The target is the AbiEi antitoxin C-terminal domain-containing protein from Actinomycetes.

Target sequence: METAGLAIATARHGVRQAILMGVGAARFLGAFPRAIGNTVIAVPAAGRHPVSVRAGTIHFAARDLDRMDAALETTELGHGLVTTPAQTLFDLLMRPAQGGEPEVAREAADNLLAQVDPGEFDGLMSSASRLNQSVRRAARVLAGAR

Starting minibinder: SKTLVLDIEELAKLGTPEFFSDLYDLLVKPEEFFKDKKTFEKNMKKMLSHAKNKKDKKIAEKLLKEAFKSYMAAQ

Predicted complex (target, then binder):
Amino acid sequence: METAGLAIATARHGVRQAILMGVGAARFLGAFPRAIGNTVIAVPAAGRHPVSVRAGTIHFAARDLDRMDAALETTELGHGLVTTPAQTLFDLLMRPAQGGEPEVAREAADNLLAQVDPGEFDGLMSSASRLNQSVRRAARVLAGAR
Amino acid sequence: SKTLVLDIEELAKLGTPEFFSDLYDLLVKPEEFFKDKKTFEKNMKKMLSHAKNKKDKKIAEKLLKEAFKSYMAAQ
């Protein structure tokens, strides 16, 4: 589901104009072992309604893509951008309900902690205009794990 | 806010980047892609021209025709 959504959006917008994020990125990164019915794709322009198909729903999030930490990944369907573990964790903690899977987001966030470089996460915190308690808590956990 | 009876994972395995771009347009504006039988057949023919091979083209044609039938029945 997540790789199909990324491949479709990447082909339409261009390789640097779509980024897999949120719970779908967490699953791609191995932080959630089960299939997810919701996929979130970051795009530069707002105004896209969610797309529902047999396997689930694709959500589009308007983001400043230049400010997101993402890596070019190879999938069975081609190349596409996926948020780094630090960016994925940050996004899940800031907006756990984005994409309609808040319980998945919580479990995936817990599992991502082992993959996240504390320095990269601190960099995302420093660049954000607003933070919440969940992000601050995760930063303390990451700092304590050193 | 309409659920398409469409297996996008199966379709995504069958095509090229051009096929994926047309699939995106279908997903975002199904009312335009599936406007009527004549429009659907034109749009499907264009999309299928980007399929990787003849076998995949036939599978994609079946999936798209099933989606069209289901979409029109729900209207």

All structures here were computed, and each outcome reflects how a predicted interface was rated, not a measurement.

## Variant 1: I8→W + E9→Y

I8→W + E9→Y, in the binder's first helix, greatly underperformed the parent (the best design so far) in silico. Binder I8 had packed against target M1, I8 and V53, while binder E9 hydrogen-bonded to the backbone of target M1. The variant could not be placed reliably on the target. Crowding by the aromatic rings is plausible, but neither replacement can be blamed alone.

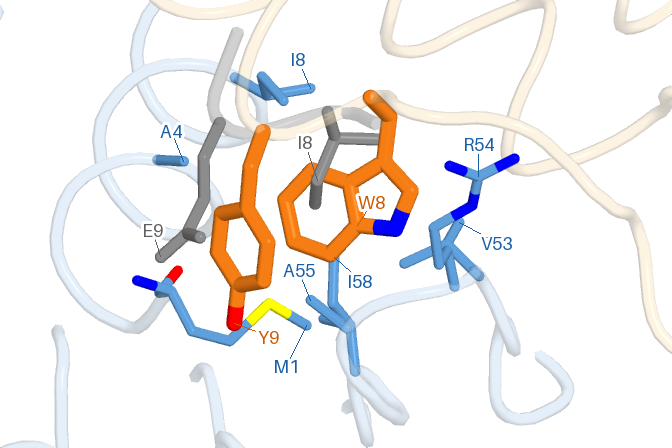
I8→W + E9→Y overlaid on the parent's pose, with old side chains gray, new ones orange, and target residues including M1, I8 and V53 blue. Here and below, any dashes link polar atoms that lie close in one sampled model; the discussion ignores those that don't recur across predictions.

## Variant 2: P17→M

In the second helix, P17→M performed on a par with the parent and was not kept. Proline had only grazed target A11. The longer methionine packed against it, but to no evident benefit.

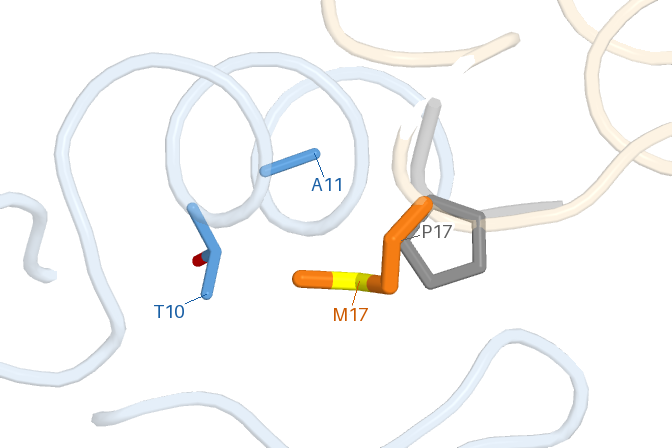
P17→M beside target T10 and A11.

## Variant 3: I8→V + A12→R

The first-helix pair I8→V + A12→R underperformed by a wide margin and yielded no dependable model of the complex. Valine shortened the side chain that had reached target M1, I8 and V53, and arginine put bulk and charge where alanine had rested on target A4. Either could have spoiled the fit.

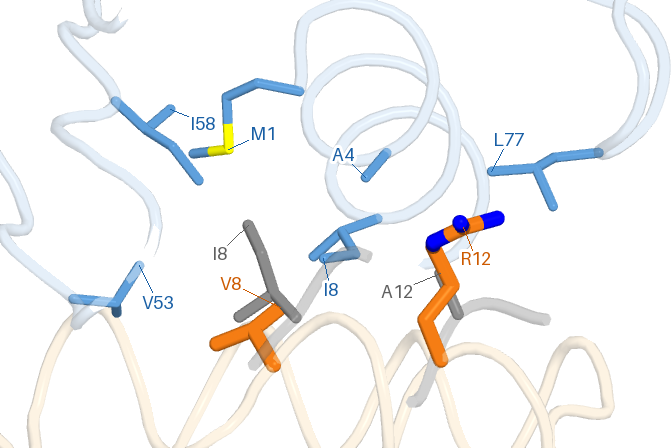
I8→V + A12→R with target M1, A4, I8, V53 and L77.

## Variant 4: Y24→Q + V28→Y

With Y24→Q + V28→Y in the second helix, the design fell far below the parent. Binder Y24 had packed against target I8, A9, R12, H13 and F60 and hydrogen-bonded to H13 and R48, whereas binder V28 only skimmed target R48 and V51. The variant's placement was too uncertain to read contacts from. Losing the broad ring at 24 is a likely cause, though added bulk at 28 may also have mattered.

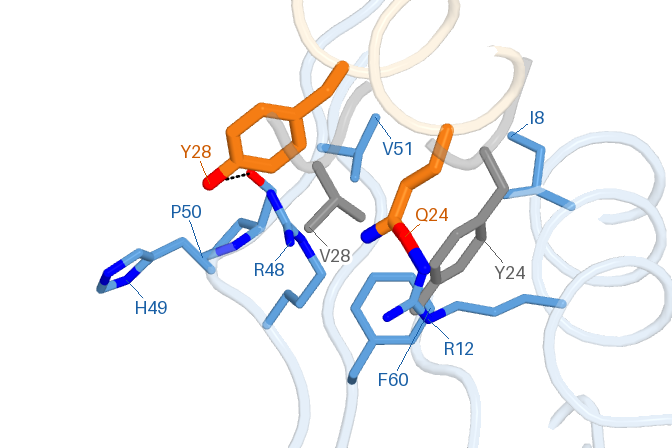
Y24→Q + V28→Y near target I8, R12, R48, V51 and F60.

## Variant 5: F20→L + N53→S

F20→L + N53→S greatly outperformed the parent in silico, and both replacements were carried forward. In the second helix, leucine met the same target residues as phenylalanine had: A7, I8 and A11. Binder position 53, in a loop, made no consistent contact before or after. Elsewhere, binder V28 gained packing against target F60, binder I8 lost it against target M1, and binder Y24 lost its hydrogen bond to target R48. The smaller leucine may sit more comfortably against the target helix, but it was not tested alone.

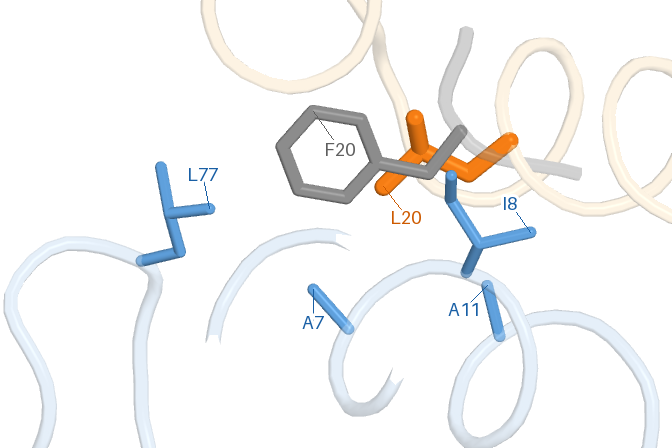
F20→L with target A7, I8, A11 and L77.

## Variant 6: V5→E

V5→E, in the binder's N-terminal loop, outperformed the parent and took its place. Valine had hardly reached target R54, while glutamate formed a salt bridge with it. That charge pairing probably explains the gain, which came even though binder I8 lost packing against target I58.

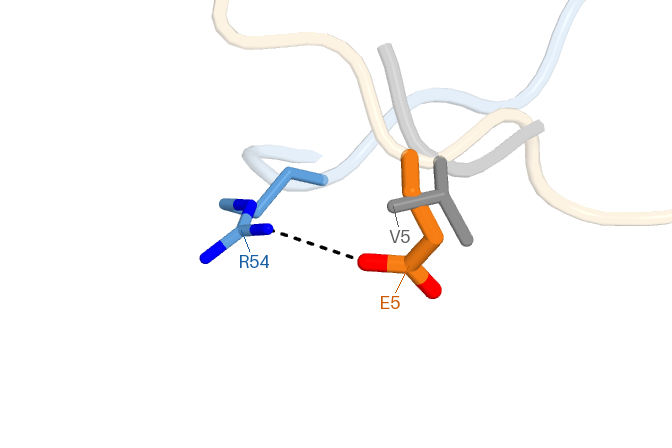
V5→E next to target R54.

## Variant 7: L20→I

L20→I underperformed heavily. Isoleucine kept contact with target I8 and A11 but lost A7. New contacts from binder K13 to target E76 (a salt bridge) and L77, and from binder S21 to target A11, did not compensate. Since the two side chains are isomers, shape is the likely issue: isoleucine branches nearer the backbone and fills space differently.

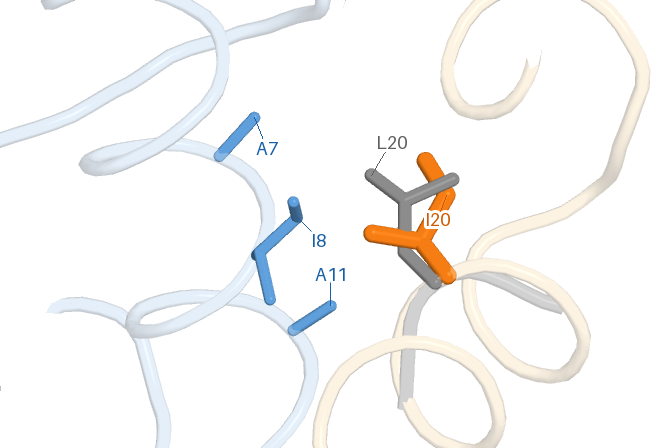
L20→I facing target A7, I8 and A11.

## Variant 8: L4→M

The loop replacement L4→M made no appreciable difference, so the parent stayed. Both residues hydrogen-bonded backbone to backbone with target S52 and R54, an interaction that does not directly involve the side chain.

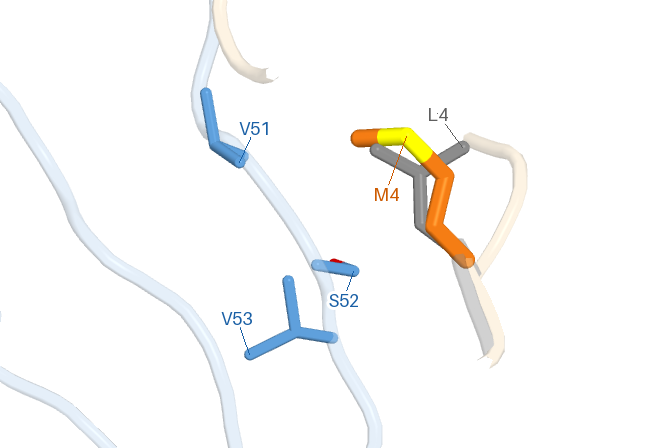
L4→M alongside target V51, S52 and V53.

## Variant 9: E5→D + K13→A

E5→D + K13→A came out level with the parent and was not adopted. Aspartate preserved the salt bridge to target R54, suggesting that charge matters more than length there. First-helix position 13 only brushed target L77 with either side chain, and binder A12 picked up packing against target I8.

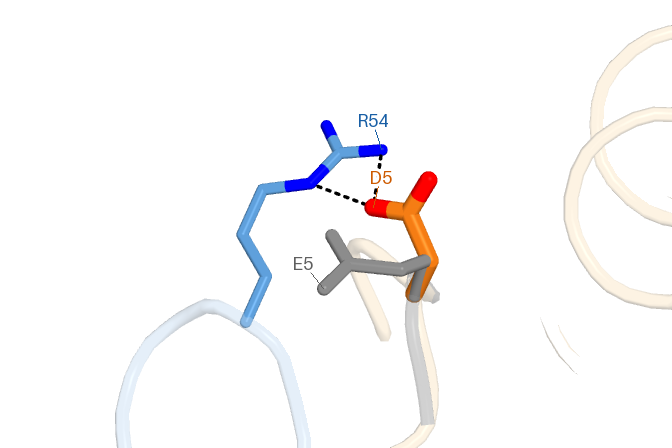
E5→D beside target R54.

## Variant 10: L6→K

L6→K, also in the N-terminal loop, underperformed the parent. Leucine's backbone had hydrogen-bonded to that of target R54, but lysine held no stable contact. Binder L4 also lost its backbone bond to target S52, and binder T3 its packing against target S52 and V53. New packing appeared (binder E5, I8 and A12 against target G56, I58 and I8, respectively), so the segment seems to have shifted. Leucine may help position this loop, or a positive charge may be unwelcome near target R54.

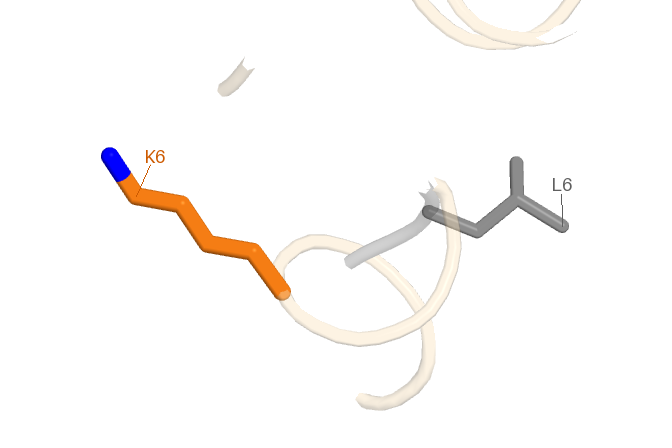
L6→K with the parent overlaid on the new pose and no target residue near enough to draw.

## Variant 11: P17→A

P17→A roughly matched the parent and was set aside. Alanine, like proline, made only glancing contact with target A11. Together with the methionine result, this suggests a tolerant position at the rim of the interface.

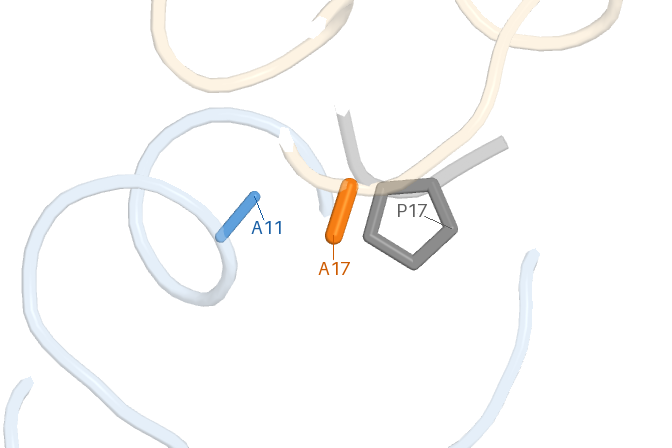
P17→A near target A11.

## Variant 12: K13→S + S21→L

Combining K13→S + S21→L gave a design that underperformed in silico. Binder position 13 remained marginal to target L77. In the second helix, S21 had lain against target R12, and leucine reached target A11 as well. However, binder L20 lost target I8, and binder Y24 lost both its packing against target A9 and its hydrogen bond to H13. The larger residue may have displaced its neighbours, though the pair does not isolate that effect.

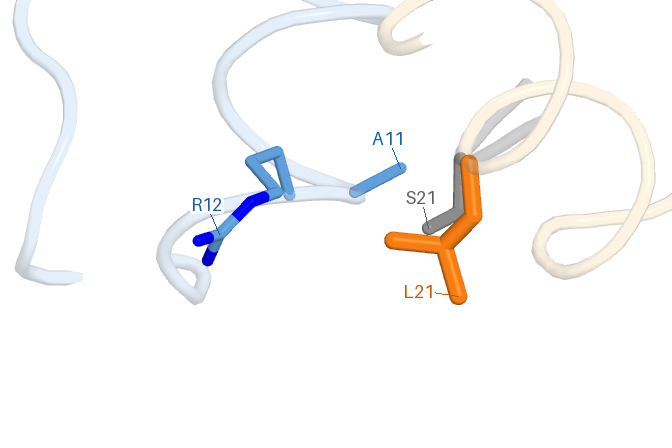
S21→L with target A11 and R12.

## Variant 13: L4→A

L4→A neither outperformed nor underperformed the parent, which was retained. The backbone bonds to target S52 and R54 survived, again suggesting that this side chain matters little. Binder T3 traded its packing against target S52 and V53 for a hydrogen bond to the S52 backbone, and binder D7 gained contact with target R54.

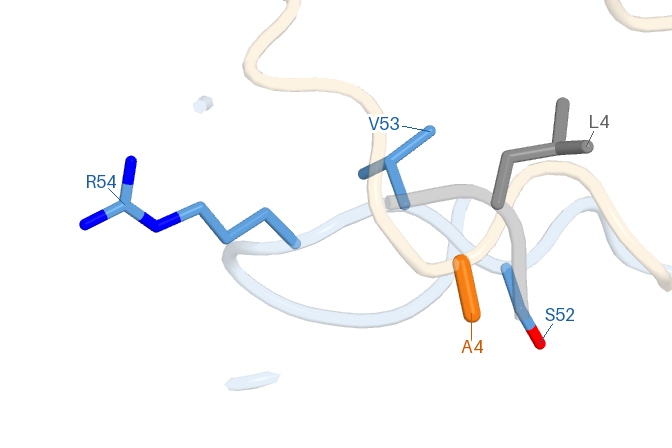
L4→A along target S52, V53 and R54.

## Variant 14: E9→D

Shortening a first-helix acid with E9→D left performance essentially unchanged, and it was not carried forward. Aspartate still hydrogen-bonded to the backbone of target M1 but no longer packed against that residue, so the packing appears dispensable.

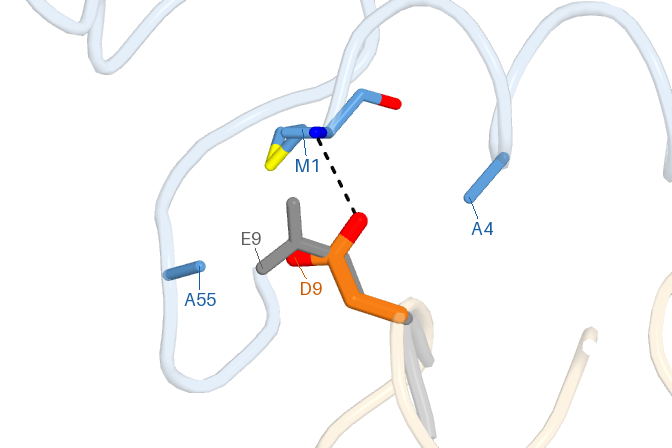
E9→D near target M1, A4 and A55.

## Variant 15: I8→W + E9→M

I8→W + E9→M underperformed the parent by a large margin. Tryptophan retained isoleucine's contacts with target M1, A4, I8 and V53 and added G5 and I58. Methionine lay against target M1 without glutamate's hydrogen bond. Meanwhile, binder L4 and L6 lost their backbone bonds to target R54, and binder T3 its packing against target S52. The large ring may have pried the loop away, although the replacement at 9 could share responsibility.

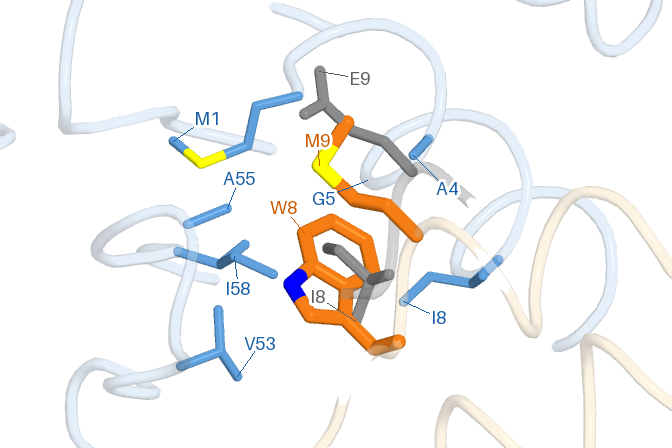
I8→W + E9→M among target M1, A4, G5, I8, V53 and I58.

## Variant 16: S21→G

In the second helix, S21→G underperformed the parent. Serine had packed against target R12, whereas glycine scarcely reached A11 or R12. Both the lost contact and glycine's tendency to destabilize helices could have contributed.

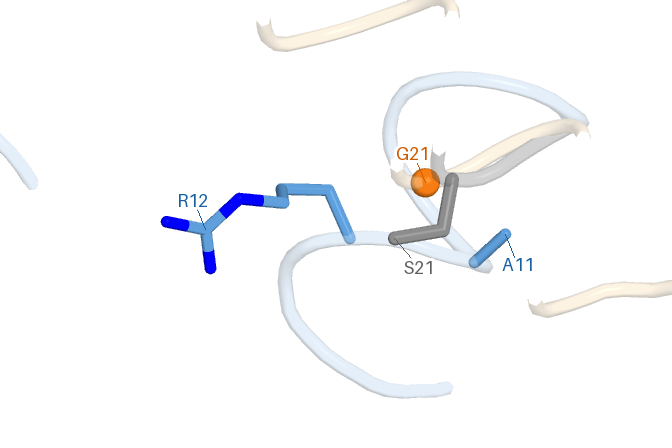
S21→G beside target A11 and R12.

## The resulting design

The best design was variant 6, carrying V5→E + F20→L + N53→S. It far outperformed the starting minibinder in silico, and its interface was predicted with confidence.

Final sequence: SKTLELDIEELAKLGTPEFLSDLYDLLVKPEEFFKDKKTFEKNMKKMLSHAKSKKDKKIAEKLLKEAFKSYMAAQ

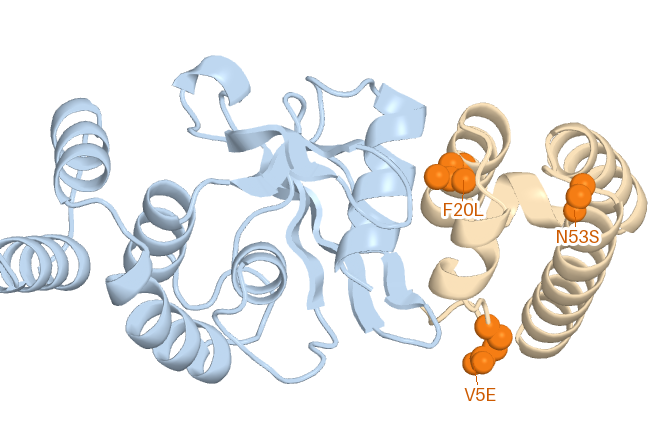
The final complex, with the target pale blue, the binder pale orange, and side chains that differ from the start as orange spheres.

## What this target wants

The predictions favor a binder that covers the nonpolar surface around target I8 with well-fitted side chains. In the final model these were binder I8, L20, L23, Y24 and L27. Leucine looked best at 20, clearly so against isoleucine and probably against phenylalanine. Tyrosine at 24 combined broad packing with hydrogen bonds to target H13 and R48, both present in the final model. Keeping binder I8 and Y24 seems prudent, though they were only changed in pairs, and L23 and L27 were never varied.

The predictions also favor backbone pairing of binder positions 4 and 6 with target S52 and R54, supported by an acidic residue at 5 for the R54 salt bridge. Either acid served at binder 9 to hydrogen-bond to the target M1 backbone. Against target R12, serine was the preferred residue tried at binder 21, next to an untested salt bridge from binder D25. Binder positions 4 and 17 accepted both alanine and methionine.

The models argue against lysine at binder 6, isoleucine at 20 and glycine at 21, and less directly against tryptophan at 8 and leucine at 21. Extra packing did not pay when it came with the loss of the loop's backbone bonds or the contacts of binder L20 and Y24.